A tyrosine on a helix of regenerating islet-derived protein 4-like, from Neobatrachia frogs, offers a binder both an aromatic face and a hydrogen-bonding hydroxyl. The binder here is a nanobody whose third binding loop, CDR3, lies against that tyrosine and the chain beside it. Every structure and outcome below reflects a model's prediction, not an experiment.

The target sequence is: MSPAEEFDCQSYGHGAHLASILDSAEANIIASHISAYQKNQPVWSGLHDPDQIRRWKWTDGSMYNYRSWLPNQPDNNKGQEYCGELSCVENFLKWNDASCTLVHPYVCKFKP

The starting nanobody is: QVQLVESGGGLVQAGGSLRLSCAASGRTSIIIAMGWFRQAQGKEREFVATILMATGRTYYTNSVKGRFTISRDDATNTVYLQMNSLKPEDTAIYYCAATSLVIVVRFGDENAYNYWGQGTQVTVSS

Predicted complex (target, then binder):
């Protein structure tokens, strides 16, 4: 994701950010919403490595405890992959690191 | 629970105007966005317009930009669709929709909305 997607989510109000994924139940809900919309492209979540030191964080400030990477991921392919995408291959349940400059659909989560 | 009631539909000549209203009742504080979809006979239901309740930000499908205006009255939890310069192709059942979902991919997608009204018929004659 780029800063533009996070900014767009925040512009919706109600404490919105790019979505964090904090447990498997939430992962299933998010995957279901994405799949109802489209299945053809990876989707940006709030997962990123903002300091580029392999310390993954959620843009909404939630604790990074739940992990659901694809096998052998994150791999920082070509040394420029600091954002987490929800992979379409595993029905958006698994993650891959990718260049933050890629253009993808994205998913926002509102604070309750 | 949220209930949505549309009003203001009817028959109008091409070039004319109509104003649709959608009154929300029940637990309206959970509503993040309200909008309008329409379904012409034999076609899929399509996005028309939506407004975000926190910020007033609006979205429109391209075919209605410049002709339709969505607005809200925060005091009454009512949204309006002002439809000007109406064309026969605007003929459809117009549905009010609202969302309280905390996960959103796109506001122009009907799957983003979990509350729906019964619909109101708009017929534009040539």
């Amino acid at each position: 994701m780029s800063p533009a997607e996070e900014f767009d989510c925040q512009s919706y109000g109600h404490g919105a950010h790019l979505a964090s994924i904090l447990d498997s139940a939430e992962a299933n809900i998010i995957a279901s919403h994405i799949s109802a919309y489209q299945k053809n492209q990876p989707v940006w979540s709030g997962l990123h490595d903002p300091d580029q030191i392999r310390r993954w964080k959620w843009t909404d400030g939630s604790m990074y405890n739940y992990r659901s990477w694809l096998p052998n991921q994150p791999d920082n392919n070509k040394g420029q992959e600091y954002c987490g995408e929800l992979s379409c291959v595993e029905n958006f349940l698994k993650w891959n690191d990718a260049s933050c400059t890629l253009v993808h659909p994205y998913v926002c989560k509102f604070k309750p | 629970q949220v209930q949505l009631v549309e009003s203001g539909g009817g028959l109008v000549q091409a070039g004319g105007s109509l104003r649709l209203s959608c009154a929300a009742s029940g637990r309206t504080s959970i509503i993040i966005a309200m909008g309008w979809f329409r379904q012409a006979q034999g076609k899929e239901r399509e996005f028309v317009a939506t407004i975000l309740m926190a910020t007033g930000r609006t979205y429109y499908t391209n075919s209605v930009k410049g002709r339709f205006t969505i607005s809200r009255d925060d005091a009454t939890n009512t949204v309006y669709l002002q439809m000007n310069s109406l064309k026969p192709e605007d003929t459809a059942i117009y549905y009010c929709a609202a969302t309280s979902l905390v996960i959103v991919v796109r506001f122009g997608d009907e799957n983003a909305y979990n509350y729906w009204g019964q619909g109101t018929q708009v017929t534009v004659s040539s």

Numbering runs sequentially along each chain and follows no antibody scheme. Each mutant is compared with the parent sequence, the best design so far. Replacements are always in the binder, in CDR3 unless noted.

What follows from I to F at position 32, in CDR1, with V to F at 102? I32 rests against target H14 and F110, and V102 forms a backbone hydrogen bond with F110. The mutant is predicted to bind far worse. The model cannot place it reliably, perhaps because the added rings crowd F110.

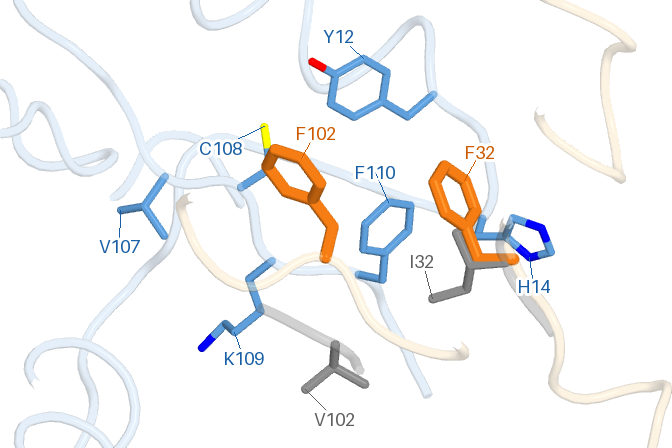
I to F at 32 and V to F at 102, overlaid on the parent pose near target H14 and F110, with old side chains gray, new ones orange and target residues blue. In every panel, a dashed line is a polar contact in that particular model; the text counts only contacts that most of the models share.

What about V to A at position 104 with R to I at 106? V104 pairs with the backbone of target C108 and touches F110, while R106 lies against and hydrogen-bonds to target Y37. The pair is expected to hurt badly. No dependable pose emerges; lost nonpolar surface or the lost arginine bond could be responsible.

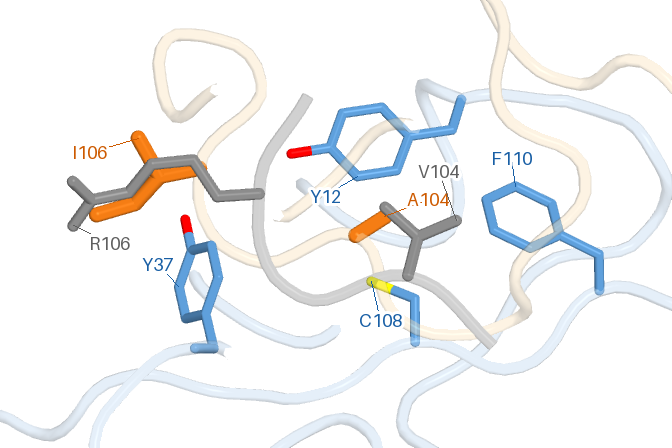
V to A at 104 and R to I at 106, with target Y37, C108 and F110.

How does CDR2 take R to S at position 57 with Y to F at 59? R57 makes a salt bridge with target D8 and a hydrogen bond to S11; Y59 only grazes target Y12. This mutant ranks far worse, and its placement is uncertain. Serine is short and uncharged, so the missing salt bridge is a plausible cause.

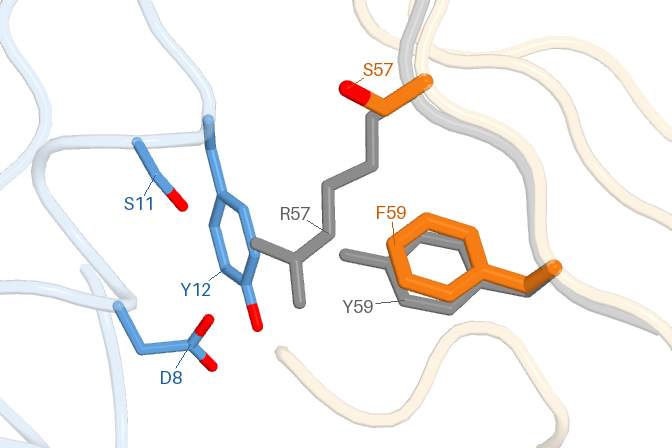
R to S at 57 and Y to F at 59, overlaid on the parent pose near target D8, S11 and Y12.

What comes of L to P at position 52, in CDR2, with N to I at 111? L52 contacts target Y12, and N111 touches target A36 and hydrogen-bonds to its backbone. Binding is predicted to be much weaker, with no clear pose. Proline may distort CDR2, or branched isoleucine may fit poorly beside A36.

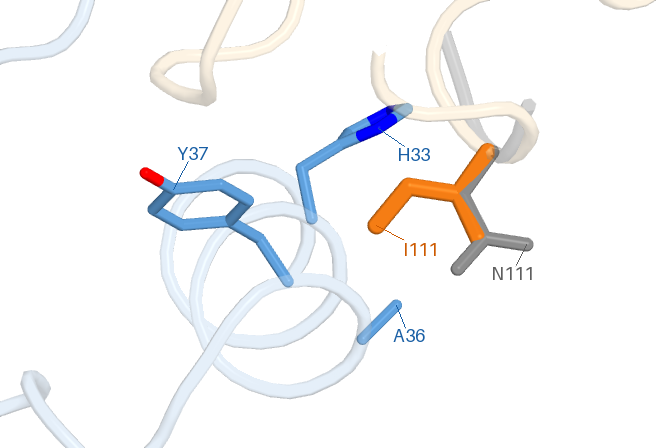
N to I at 111, overlaid on the parent pose near target A36 and Y37.

How does R to T at position 57 fare with F to Y at 107? R57 holds target D8 and S11, and F107 lies against target Y12 and F110. By the model, the mutant is far less likely to bind, and no pose is convincing. Threonine cannot supply the salt bridge either, though the new hydroxyl at 107 may also be unwelcome.

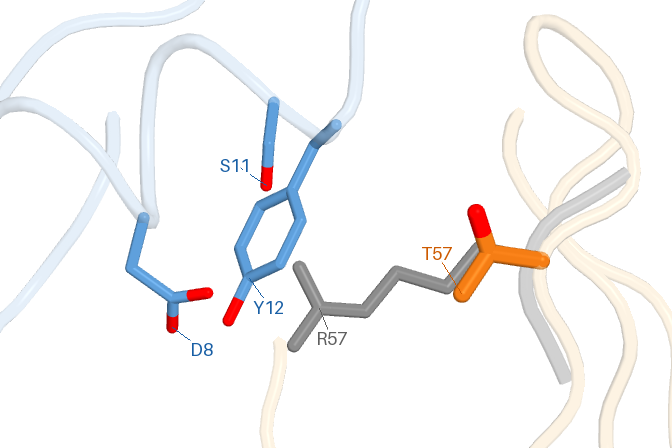
R to T at 57, overlaid on the parent pose near target D8, S11 and Y12.

What happens with V to F at position 104 and F to M at 107? Both old side chains touch target F110; V104 also bonds to C108, and F107 meets Y12. The mutant ranks worse and cannot be placed with confidence. Moving the ring from one position to the other may spoil the fit around F110.

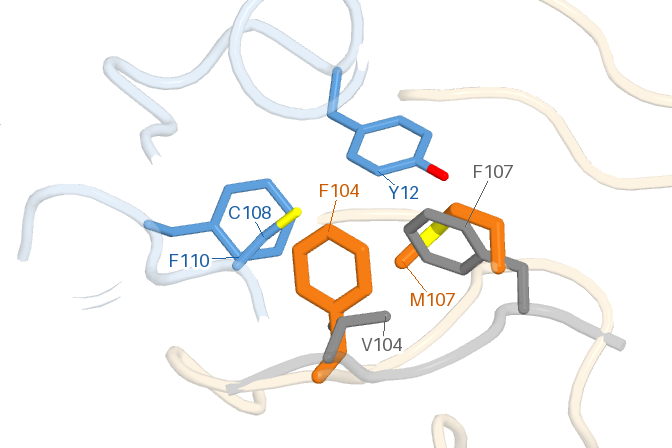
V to F at 104 and F to M at 107, with target Y12, C108 and F110.

What about V to I at position 102 with I to F at 103? V102 pairs with the backbone of target F110, and I103 sits against target I30, H33 and K109. This mutant is predicted to bind better and becomes the parent sequence. I102 keeps the backbone bond, while F103 additionally reaches target A19, E26, I29 and V107. The ring probably fills this partly nonpolar groove more fully, although the isoleucine may contribute.

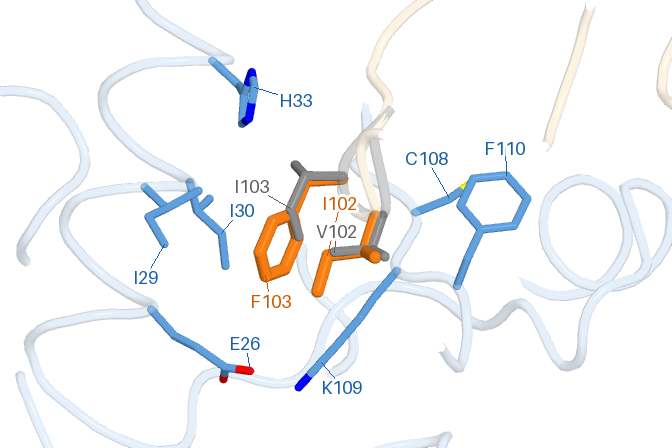
V to I at 102 and I to F at 103, with target E26, I29, I30, H33, K109 and F110.

What do T to S at position 99 and A to V at 112 do? Neither old residue touches the target consistently. The mutant ranks about the same, so the parent sequence stays. The new residues also lack steady contacts. Elsewhere, binder T55 gains contact with target Y12 and F103 loses target H33, shifts that may offset each other.

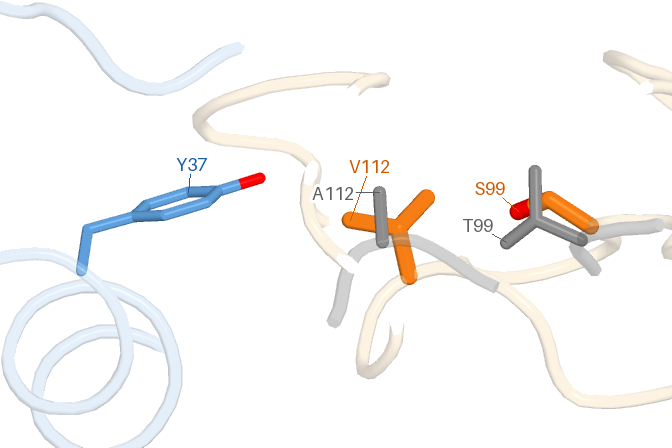
T to S at 99 and A to V at 112, with target Y37.

What if A to V at position 112 comes with A to G at 54, in CDR2? A54 rests on target H14, while A112 has no regular partner. The combination is expected to hurt. G54 makes a backbone hydrogen bond to H14, and V112 still finds no steady contact. Since V112 appeared in a neutral mutant, the lost methyl group or glycine's flexibility is the likelier cause.

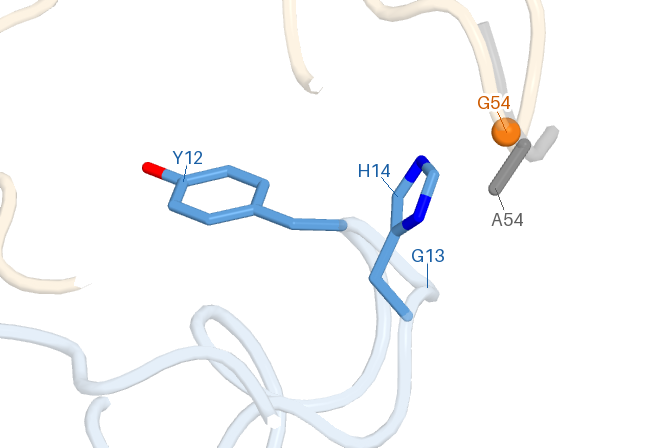
A to G at 54, with target Y12, G13 and H14.

How does L to F at position 101 fare with V to P at 104? L101 just brushes target H33 and F110; V104 bonds to the C108 backbone and touches F110. Predicted binding is far worse, and the pose is unresolved. Proline has no amide hydrogen and could break the backbone pairing, but this mutant cannot separate the two replacements.

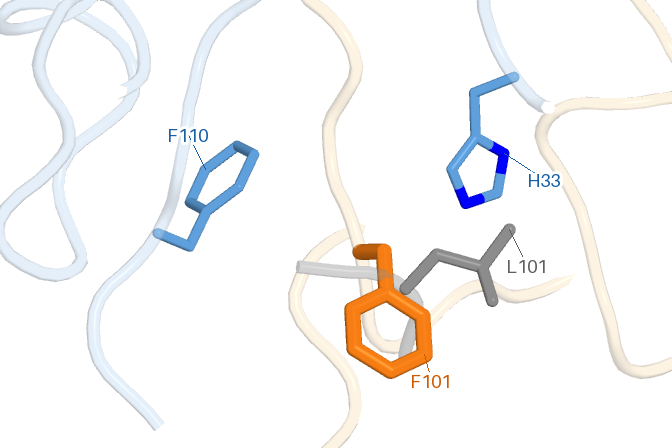
L to F at 101, overlaid on the parent pose near target H33 and F110.

What follows from L to V at position 52 with F to E at 103? L52 touches target Y12, and F103 fills the groove by target I29, I30 and H33. The mutant ranks far worse, with no trustworthy pose. Glutamate would put a negative charge near nonpolar residues and target E26, while the shorter valine may fall short of Y12.

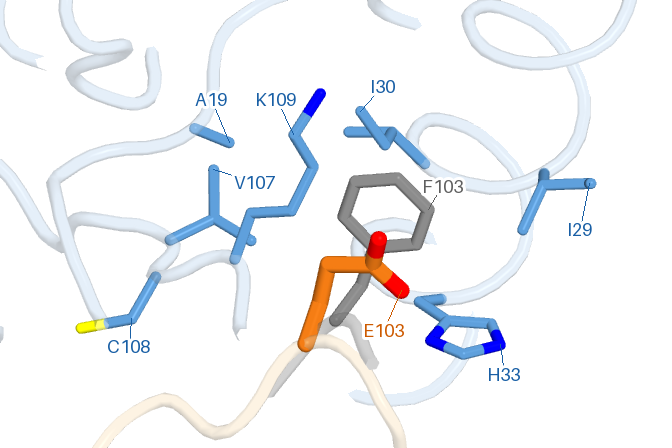
F to E at 103, with target I29, I30, H33 and K109.

What about F to Y at position 103 with N to K at 111? F103 reaches along the groove to target E26, and N111 hydrogen-bonds to the backbone of target A36. The model predicts tighter binding, and both replacements enter the parent sequence. Y103 stays in the groove and hydrogen-bonds to E26. K111 gives up the asparagine's bond but touches A36 and Y37, and binder V105 gains a backbone bond to Y37. The hydroxyl seems well matched to the acid, though either replacement could explain the gain.

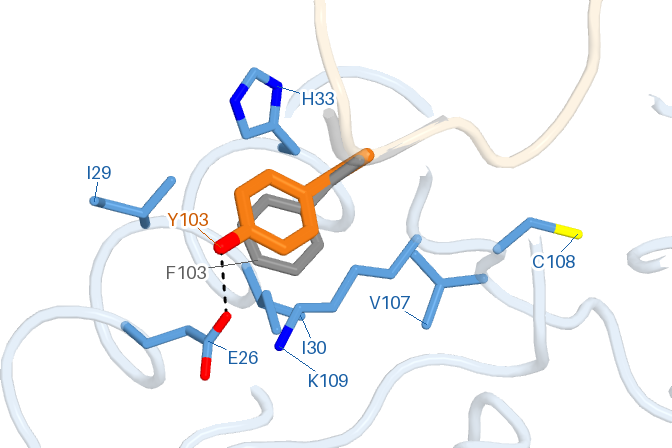
F to Y at 103, with target E26, I29, I30 and H33.

What comes of V to G at position 105 with K to N at 111? V105 nestles among target I34, Y37 and V107 and bonds to Y37 through its backbone; K111 touches A36 and Y37. This mutant is far less likely to bind, by the model. The pose shifts, leaving G105 only skimming target Y12, and binder A54 and R57 lose their contacts. N111 still touches A36 and Y37 and served in earlier parents, so the loss of valine's anchoring is the likelier cause.

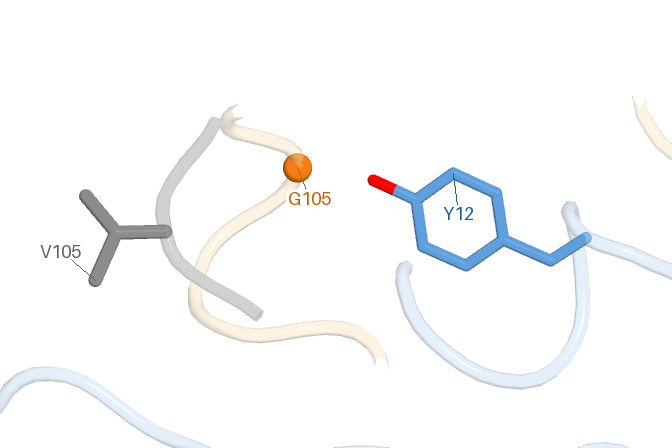
V to G at 105 near target Y12, with the old binder overlaid on the new pose.

How does Y to R at position 103 fare with E to P at 110? Y103 occupies the groove and bonds to target E26; binder E110 has no lasting contact. The pair is expected to hurt greatly, and the model settles on no pose. Arginine may suit the nonpolar walls and nearby target K109 poorly, or proline may bend the loop.

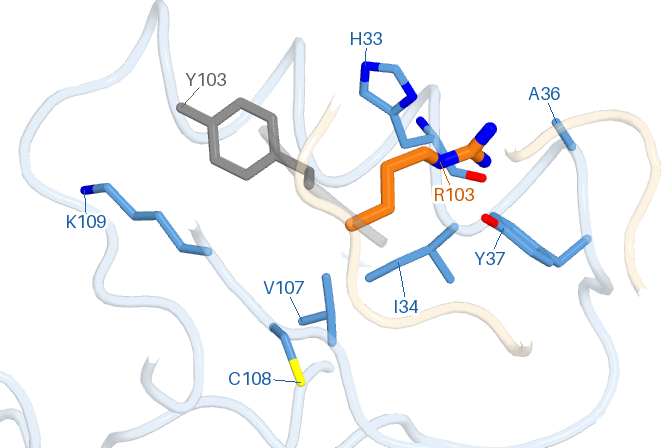
Y to R at 103, overlaid on the parent pose near target H33, V107 and K109.

What do R to L at position 106 and D to W at 109 do? Both old residues lie against target Y37. The mutant is predicted to bind much more weakly and has no reliable placement. This edge of the interface may need polar side chains, or tryptophan may simply be too large.

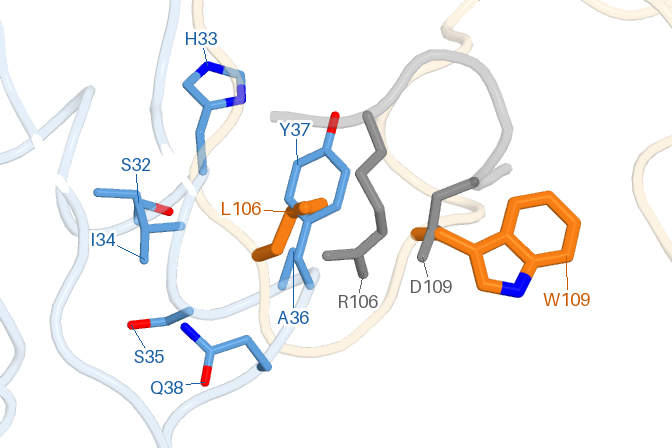
R to L at 106 and D to W at 109, overlaid on the parent pose near target A36, Y37 and Q38.

What happens with L to F at position 101 and K to A at 111? L101 contacts target H33, and K111 lies against target A36 and Y37. The mutant ranks better and takes over as the parent sequence. F101 and A111 keep those partners, and binder A112 now reaches Y37. A small residue may let the loop settle closer, or the ring may cover H33 better. F101 is evidently tolerated, which points to proline as the problem in their earlier pairing.

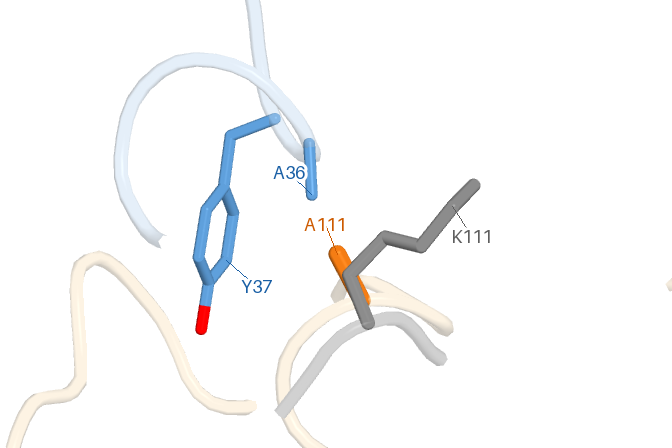
K to A at 111, with target A36 and Y37.

What about V to P at position 104 with A to V at 112? V104 pairs with target C108 and touches F110, while A112 now touches Y37 and bonds to it through its backbone. Binding is predicted to be far worse, with the pose in doubt. Proline probably disrupts the pairing, and valine may crowd Y37 now that position 112 lies against it.

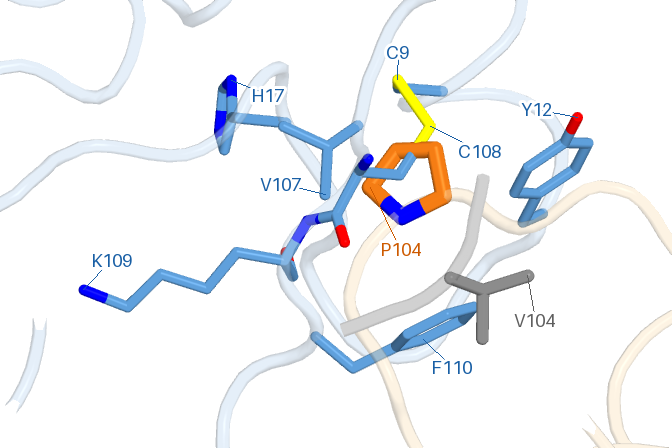
V to P at 104, overlaid on the parent pose near target C108 and F110.

What follows from I to S at position 30, in CDR1, with M to W at 53, in CDR2? Neither old residue has a steady target contact. Predicted binding is essentially unchanged, and the parent sequence is kept. The new residues make no regular contact either, which probably explains why such different chemistry is tolerated.

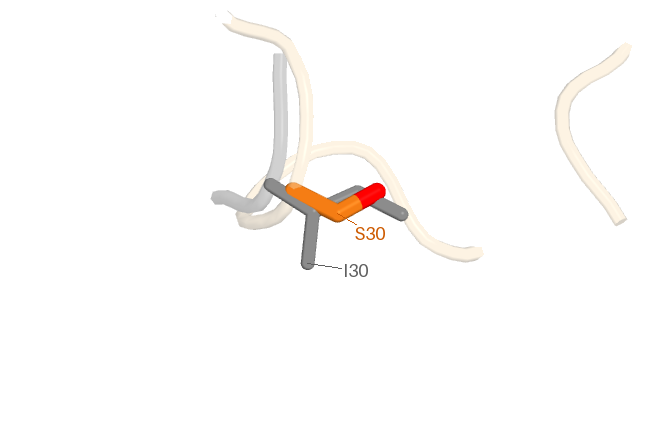
I to S at binder position 30, with no target residue near enough to draw.

How does Y to F at position 103 fare with V to P at 104? Y103 hydrogen-bonds to target E26 from the groove, and V104 pairs with target C108. The mutant ranks far worse and yields no credible pose. Removing the hydroxyl may cost something, but F103 served in an earlier parent, whereas every mutant with P104 fares badly, making proline the main suspect.

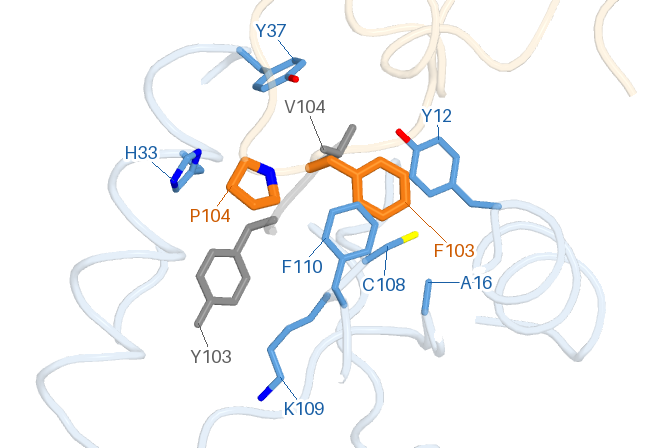
Y to F at 103 and V to P at 104, with target H33, C108, K109 and F110.

The best design overall carries F101, I102, Y103 and A111. It is predicted to bind far better than the starting nanobody, and its interface is modelled with confidence.

Its sequence is: QVQLVESGGGLVQAGGSLRLSCAASGRTSIIIAMGWFRQAQGKEREFVATILMATGRTYYTNSVKGRFTISRDDATNTVYLQMNSLKPEDTAIYYCAATSFIYVVRFGDEAAYNYWGQGTQVTVSS

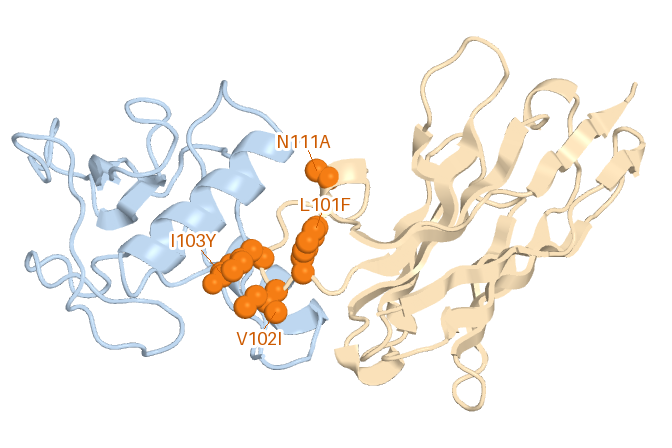
The final complex, with the target pale blue, the binder pale orange and side chains that differ from the start as orange spheres.

For this target, the predictions favor a CDR3 that pairs backbone to backbone with target F110 and C108, through medium-sized aliphatic residues at binder positions 102 and 104. Between them, position 103 does best with an aromatic ring against target I29, I30 and H33, ideally with a hydroxyl for E26. Valine at 105 fits among target I34, Y37 and V107, phenylalanine at 107 meets target Y12 and F110, and phenylalanine at 101 covers H33. Around target Y37, the favored set is binder R106 and D109 with small residues at 111 and 112. Outside CDR3, the predictions favor keeping binder R57 opposite target D8, and nonpolar I32, L52 and A54 against the patch formed by target Y12, H14 and F110.

They disfavor proline or a large size change at 104, charge at 103, glycine at 54 or 105, and short uncharged residues at 57. Because every mutant combines two replacements, each of these preferences is an inference.